The antibody Fv covers a patch on a bacterial hydrolase where one face of a helix lies beside a short strand and the loop leading into it. The heavy chain's CDRs make most of the contacts, with help from the light chain.

Target sequence: MDRKRVIYIDVDDTLIRTVGTTQIPMPASVDFVRRMHAAGHTLYCWSRGGGDYSRDVATSLGIADCFTGFLPKPDICLDDRGDKLLDYCDVILPSNAANH

Starting Fv: VH: QVELVQSGAEVKKPGESLKISCKGSGYTSPMDVFGWVRQAPGKGLEWMGIIFLNDGVTRYSPSFQGQVTISADKSISTAYLQWSSLKASDTAMYYCARTTLTRYGRVYDYWGQGTLVTVSS VL: DIALTQPASVSGSPGQSITISCTGTSSDIGNDFRASWYQQHPGKAPKLMIYEDSKRPSGVSNRFSGSKSGNTASLTISGLQAEDEADYYCSSGPYSPSGVVFGGGTKLTVL

Predicted structure:
């Protein structure tokens, strides 16, 4: 059994792409969210647009129930690791979502 | 293009119930979110609430929470606004609109023609 | 309590440029939120003219432009025409509870 992970999922240019006033789902990323939730991982959705924005996008995509929480992205991080705070984090670009 | 067609004007008495509709047609999406906006005679626009068509989730303006019910029938791309007991102060034009999510706020990009509701004794 | 303040009325002559202001707090307009503008002719539904402070939807004349400075959004109509006579509403606001705030509206008269 693989280790349960905590996964943060971005919104803009990750779950959706916006053209004019229309939001278009990015299916590979939506599928990744569903697969990671089904595998028992803990998911958070976060955005520079804030937690309420993150929740609304996930709700419109029908995947809000896959997330444990909805967060703003931080403006300030107080962390003893400084600029290395993501060293323990696997970073996946949306273009590679289907390969994981 | 999205078109929103609302049900016809209504004349009602206080205490009566009412359900008005807004049907979307043309290019539609499961991500569509429909909002309801009130405009009292000679007054401005007031946001009432929204419904996420995909799963029926509603969110209400605090001023309208408990005053109206917003619902939808996804199979016919239709949103509804309903009152269990109308008041004279409910006399207004009611618009539905498609709202789109942006990280910078909501945008109402397509509007229905409006439904005039008149409530008088 | 959230409020977007617009002048009640503005007027101009054909061919002039006019500007309609919309002022709120930094939590309404100034920082992360961007304004939209709606045109409403008498008896008609509102029409989206500007979104994200300055973007025009397809089919909206380039005579309509939007800008923002601090907590004030502005709609500018150049080359004013008789058909521009309408009510204009700004909107912006917080996502909680996933809504928007509309300004009180501005009546534009073309003289």
């Amino acid at each position: 059994m693989d280790r349960k992970r905590v996964i943060y999922i971005d919104v803009d240019d990750t779950l959706i792409r916006t053209v004019g006033t229309t939001q278009i789902p990015m299916p590979a990323s939506v599928d990744f969210v569903r697969r990671m939730h089904a595998a028992g991982h803990t998911l958070y959705c976060w955005s520079r647009g804030g937690g309420d924005y993150s929740r609304d996008v996930a709700t419109s995509l029908g995947i809000a129930d896959c997330f444990t929480g909805f967060l703003p992205k931080p403006d300030i991080c107080l962390d003893d690791r400084g600029d290395k705070l993501l060293d323990y984090c696997d970073v996946i670009l949306p273009s590679n979502a289907a390969n994981h | 293009q999205v078109e929103l067609v609302q049900s016809g004007a209504e004349v009602k008495k206080p205490g009566e119930s009412l359900k008005i509709s807004c049907k979307g047609s043309g290019y539609t999406s499961p991500m569509d979110v429909f909002g309801w906006v009130r405009q009292a005679p000679g007054k401005g626009l007031e946001w009432m609430g929204i419904i996420f068509l995909n799963d029926g989730v509603t969110r209400y303006s605090p001023s309208f929470q408990g005053q109206v019910t917003i619902s939808a029938d996804k199979s016919i791309s239709t949103a509804y606004l309903q009152w269990s007991s109308l008041k004279a102060s409910d006399t207004a034009m009611y618009y539905c609109a498609r709202t789109t999510l942006t990280r910078y706020g909501r945008v109402y990009d397509y509007w229905g023609q409006g439904t005039l509701v008149t409530v008088s004794s | 309590d959230i409020a977007l303040t617009q002048p009640a009325s503005v007027s101009g002559s054909p061919g002039q440029s006019i500007t309609i202001s919309c002022t709120g707090t930094s939590s309404d307009i100034g920082n992360d939120f961007r304004a939209s503008w709606y045109q409403q002719h008498p008896g008609k539904a509102p029409k989206l003219m500007i979104y994200e402070d300055s973007k025009r939807p397809s089919g909206v004349s380039n005579r309509f432009s939007g800008s923002k400075s601090g907590n004030t959004a502005s709609l500018t109509i150049s080359g004013l025409q008789a058909e521009d006579e309408a009510d204009y509403y700004c909107s912006s606001g917080p996502y909680s509870p996933s809504g928007v705030v509309f300004g009180g509206g501005t009546k534009l008269t073309v003289l």

Numbering runs sequentially along each chain rather than by an antibody scheme. The target's helix presents Y53, D56, T59 and S60, while its loop and strand present G20 through Q23. All structures and binding effects here are computed, and would need experiments to confirm them. Each mutant is built on and compared with the current lead, initially the starting Fv.

## Heavy T102E

Heavy T102, in CDR-H3, only grazes target Q23 and Y53. With glutamate there, the mutant ranks far worse. The model cannot place it reliably, so there are no new contacts to interpret; perhaps an added negative charge is unwelcome against a surface carrying target D56.

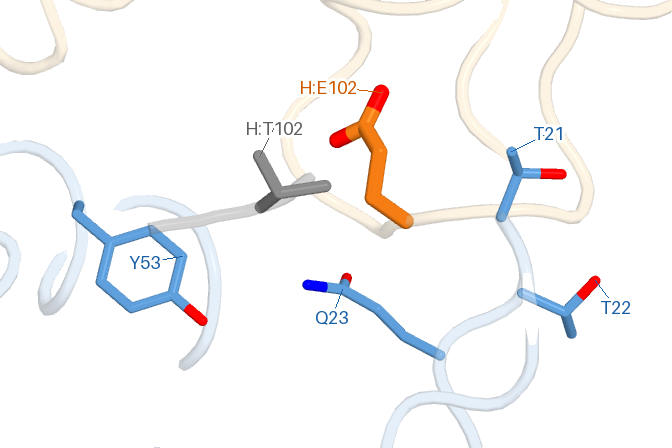
Heavy T102E laid onto the earlier design's pose, with the old side chain gray, the new one orange, and target T21, T22, Q23 and Y53 blue. Only one of the repeated predictions is pictured each time, with dashes for its possible hydrogen bonds; the text goes by what most predictions agree on, which may be fewer bonds.

## Heavy R103D

Next door, heavy R103 rests against target Y53. Reversing its charge with aspartate makes the Fv far less likely to bind, by the model. Again no dependable pose emerges. A short carboxylate is probably a poor partner for the tyrosine ring, and costly to strip of water.

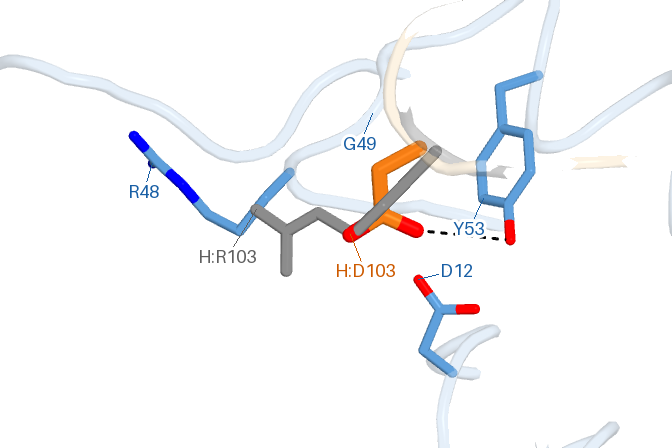
Heavy R103D with target D12, R48, G49 and Y53.

## Heavy V57T

In CDR-H2, heavy V57 lies against target T59, and threonine exchanges one of its methyls for a hydroxyl. This mutant ranks better and becomes the current lead. The same contact persists, so the gain may come from keeping the branched shape while better suiting a polar neighbour.

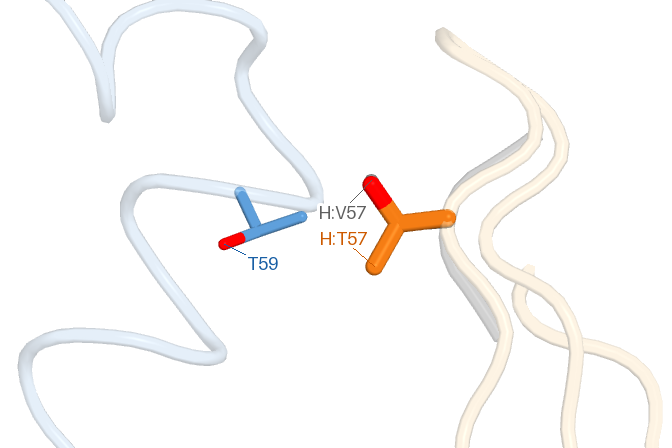
Heavy V57T beside target T59.

## Heavy D55Y

Heavy D55, also in CDR-H2, just brushes target T59. Tyrosine in its place is expected to reduce affinity, and is not kept. The ring reaches target L61 and G62, and heavy M31 picks up target I16, so the contacts do not explain the decline.

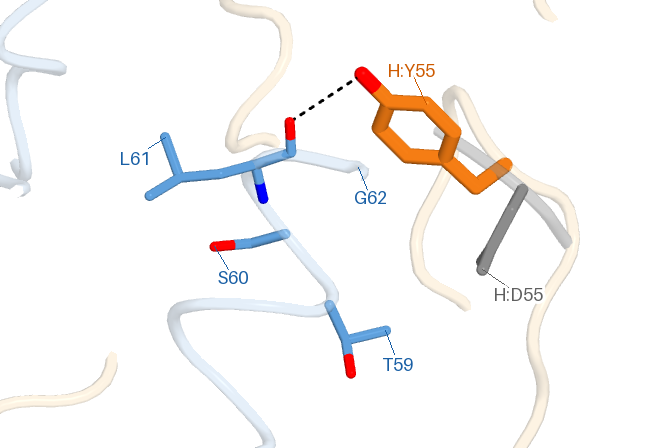
Heavy D55Y with target T59, S60, L61 and G62.

## Heavy F52Y

Heavy F52 of CDR-H2 sits on the target helix across D56, T59 and S60. Adding a hydroxyl leaves the ranking about the same, and the current lead stands. The tyrosine keeps that packing and hydrogen-bonds to target D56, but heavy R59 loses its salt bridge to the same aspartate. One polar interaction may simply substitute for the other.

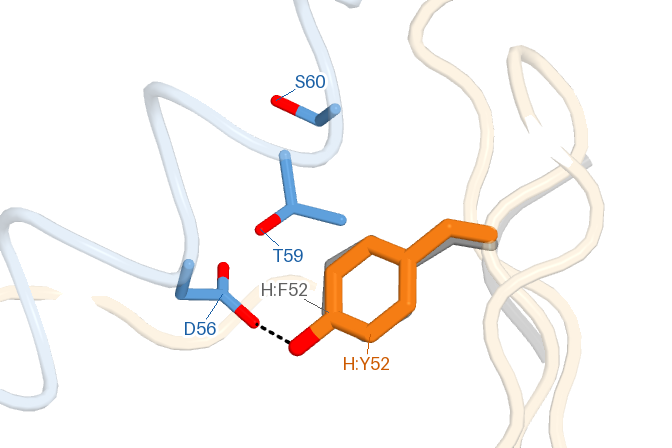
Heavy F52Y with target D56, T59 and S60.

## Heavy N54A

Heavy N54 in CDR-H2 began with a hydrogen bond to the backbone of target S60, but in the current lead it only skims target T59 through G62. Trimmed to alanine, the mutant is more likely to bind, by the model, and the replacement is carried forward. The methyl settles against target S60, plausibly fitting better than an amide without a steady partner.

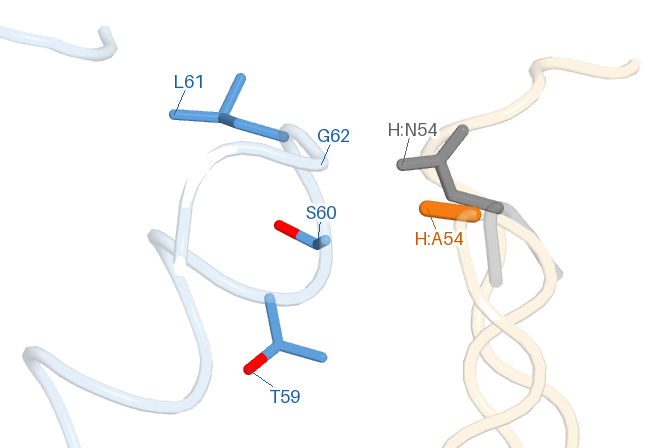
Heavy N54A with target T59, S60, L61 and G62.

## Heavy D55R

Arginine now replaces heavy D55, with its glancing contact to target T59. Predicted affinity is essentially unchanged, so aspartate stays. The arginine reaches target G62, heavy M31 gains target Q23, and heavy R59 hydrogen-bonds to target T59. Heavy A54, however, comes off target S60, which may offset those gains.

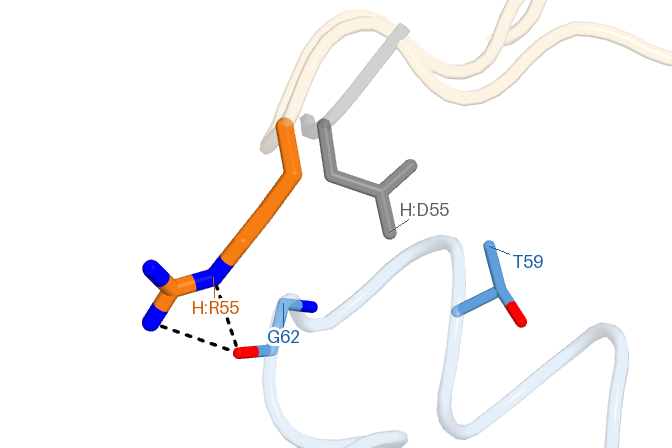
Heavy D55R with target T59 and G62.

## Light Y51K

Light Y51 is a framework residue lying against G20 and T21 of the target loop. The lysine mutant ranks far worse. Lysine touches target T21 but not G20, and heavy D109 loses both its hydrogen bond and its packing with that threonine. The ring seems to support a seat for the loop that both chains build together.

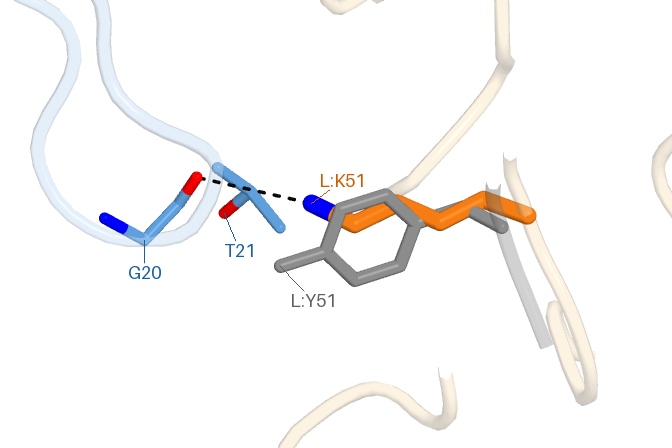
Light Y51K with target G20 and T21.

## Heavy F52W

Tryptophan enlarges the ring that heavy F52 lays over target D56, T59 and S60. The replacement is expected to reduce affinity and is dropped. The indole retains the packing and adds hydrogen bonds to target S60 and the backbone of target D56. Those contacts do not account for the result, though the extra bulk may be awkward to accommodate.

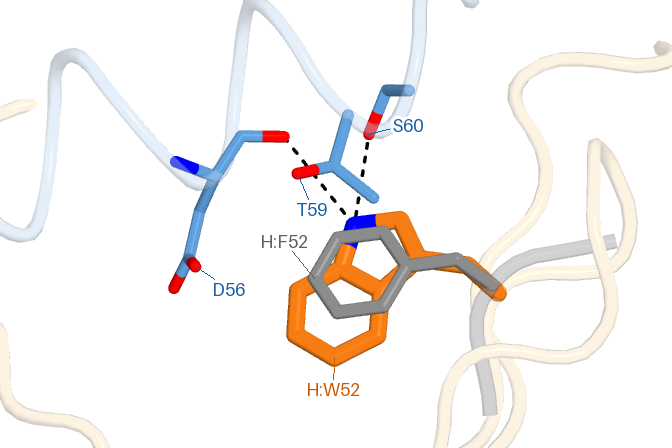
Heavy F52W with target D56, T59 and S60.

## Heavy M31F

In the current lead, heavy M31 of CDR-H1 nestles against target P25, S60 and L61. With phenylalanine the mutant ranks about level, and methionine is retained. The ring covers the same residues, while heavy A54 loses its contact with target S60. This largely nonpolar patch appears to accept either hydrophobic shape.

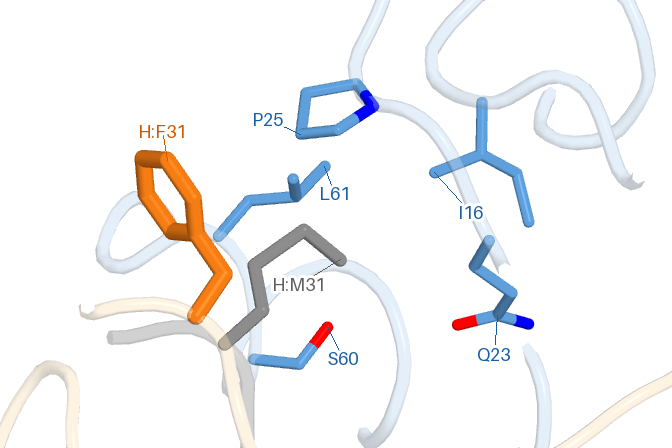
Heavy M31F with target I16, Q23, P25, S60 and L61.

## Heavy R103P

Proline replaces heavy R103, the CDR-H3 residue leaning on target Y53. This is expected to enhance affinity, and the mutant becomes the current lead. Proline keeps the tyrosine contact and may also stiffen the loop in a useful shape. Read alongside the aspartate mutant, this suggests that the position needs nonpolar packing rather than positive charge.

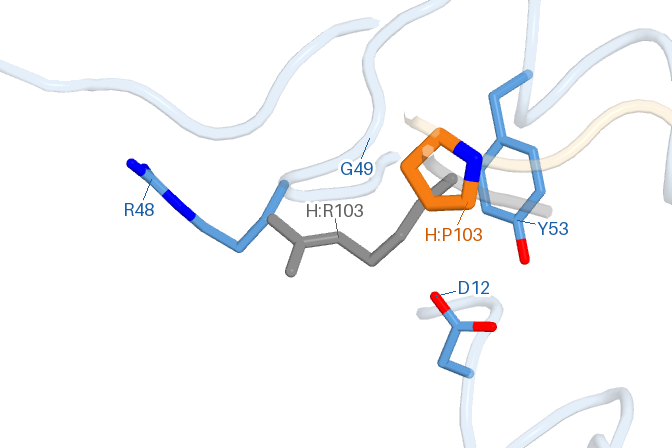
Heavy R103P with target D12, R48, G49 and Y53.

## Light S96K

Light S96, in CDR-L3, makes no consistent contact with the target. With lysine, the Fv is about as likely to bind as before, by the model, and serine stays. The longer side chain reaches target D52 but forms no salt bridge, which may be why the opposite charges bring no clear benefit.

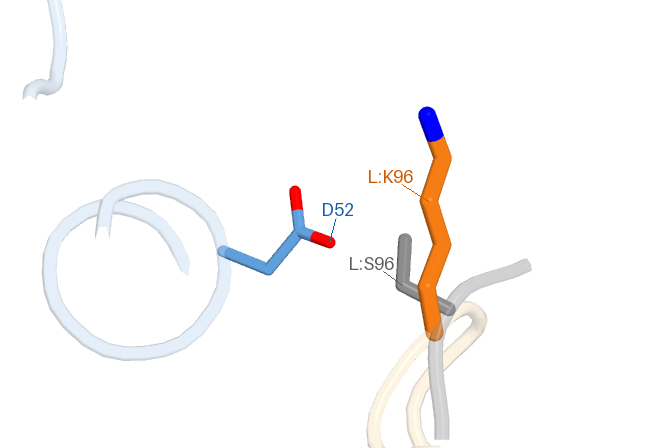
Light S96K beside target D52.

## Heavy D55N

Asparagine removes the charge of heavy D55, at the fringe of target T59, while keeping its size. The mutant ranks worse and is set aside. The faint contact remains, but heavy A54 no longer meets target S60. Neither that loss nor the missing negative charge is a sufficient explanation, since the arginine mutant shares both and holds level.

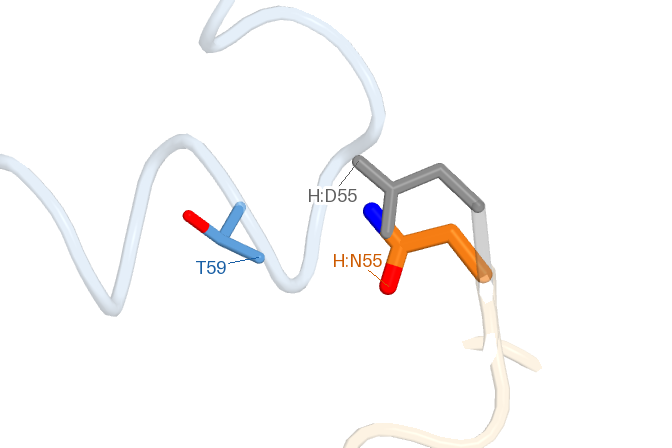
Heavy D55N beside target T59.

## Heavy R59T

Heavy R59 of CDR-H2 forms a salt bridge with target D56 while sitting near the like charge of target R55. Shortening it to threonine makes little difference to the ranking, so the current lead is unchanged. Threonine has no lasting target contact; presumably the attraction and repulsion it removes roughly cancel.

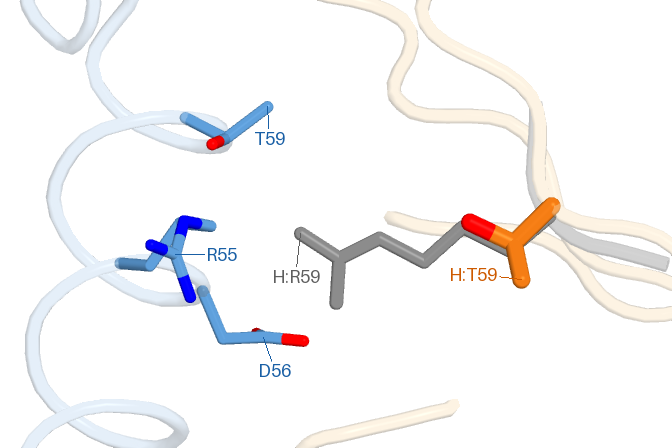
Heavy R59T with target R55, D56 and T59.

## Heavy R98S

At the base of CDR-H3, heavy R98 hydrogen-bonds to target T22 in the current lead. Serine here is expected to reduce affinity sharply. It makes no steady contact, probably being too short to reach, and the CDR may also lose support that the arginine gives it.

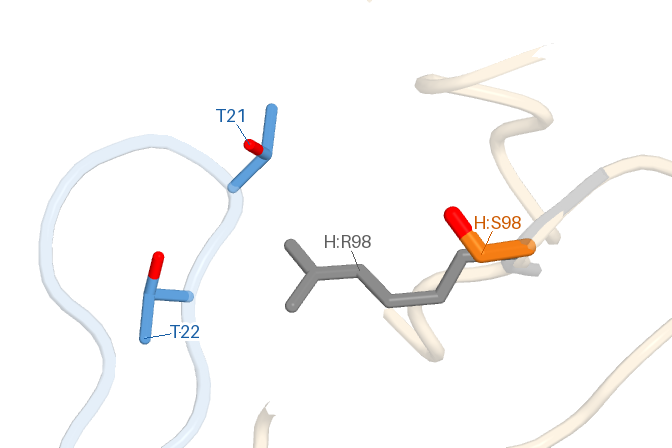
Heavy R98S with target T21 and T22.

## The resulting Fv and what the target wants

The best design carries heavy N54A/V57T/R103P. It ranks far better than the start, and its predicted interface is moderately confident.

Final Fv: VH: QVELVQSGAEVKKPGESLKISCKGSGYTSPMDVFGWVRQAPGKGLEWMGIIFLADGTTRYSPSFQGQVTISADKSISTAYLQWSSLKASDTAMYYCARTTLTPYGRVYDYWGQGTLVTVSS VL: DIALTQPASVSGSPGQSITISCTGTSSDIGNDFRASWYQQHPGKAPKLMIYEDSKRPSGVSNRFSGSKSGNTASLTISGLQAEDEADYYCSSGPYSPSGVVFGGGTKLTVL

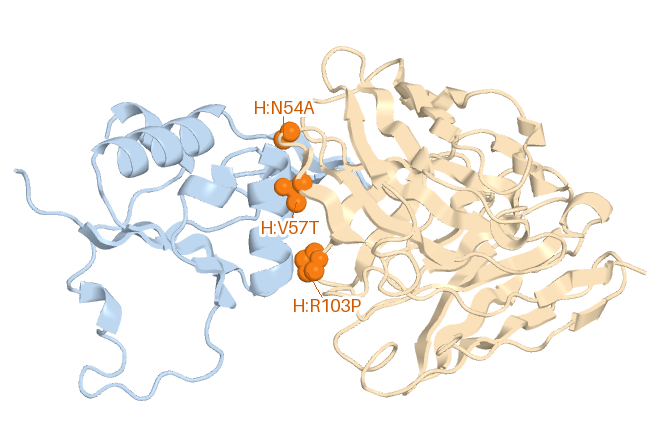
The whole final complex, with the target pale blue, the binder pale orange, and the side chains of heavy N54A/V57T/R103P as orange spheres.

The predictions favor a binder that holds the target's loop and strand while covering its helix. On the loop side, they call for an aromatic ring at light 51 against target G20 and T21, and a long hydrogen-bond donor at heavy 98 for target T22. Heavy T100, L101 and D109 also engage this stretch, and heavy R106 forms a salt bridge with target D56, though no mutant tests them.

Along the helix, the predictions favor compact side chains: alanine at heavy 54 against target S60, threonine at heavy 57 against target T59, and proline at heavy 103 against target Y53. Phenylalanine or tyrosine serves at heavy 52, and methionine or phenylalanine at heavy 31.

The replacements to avoid are acidic residues at heavy 102 and 103, lysine at light 51, serine at heavy 98, tryptophan at heavy 52, and tyrosine or asparagine at heavy 55. Extra contacts alone are a poor guide to predicted affinity on this surface.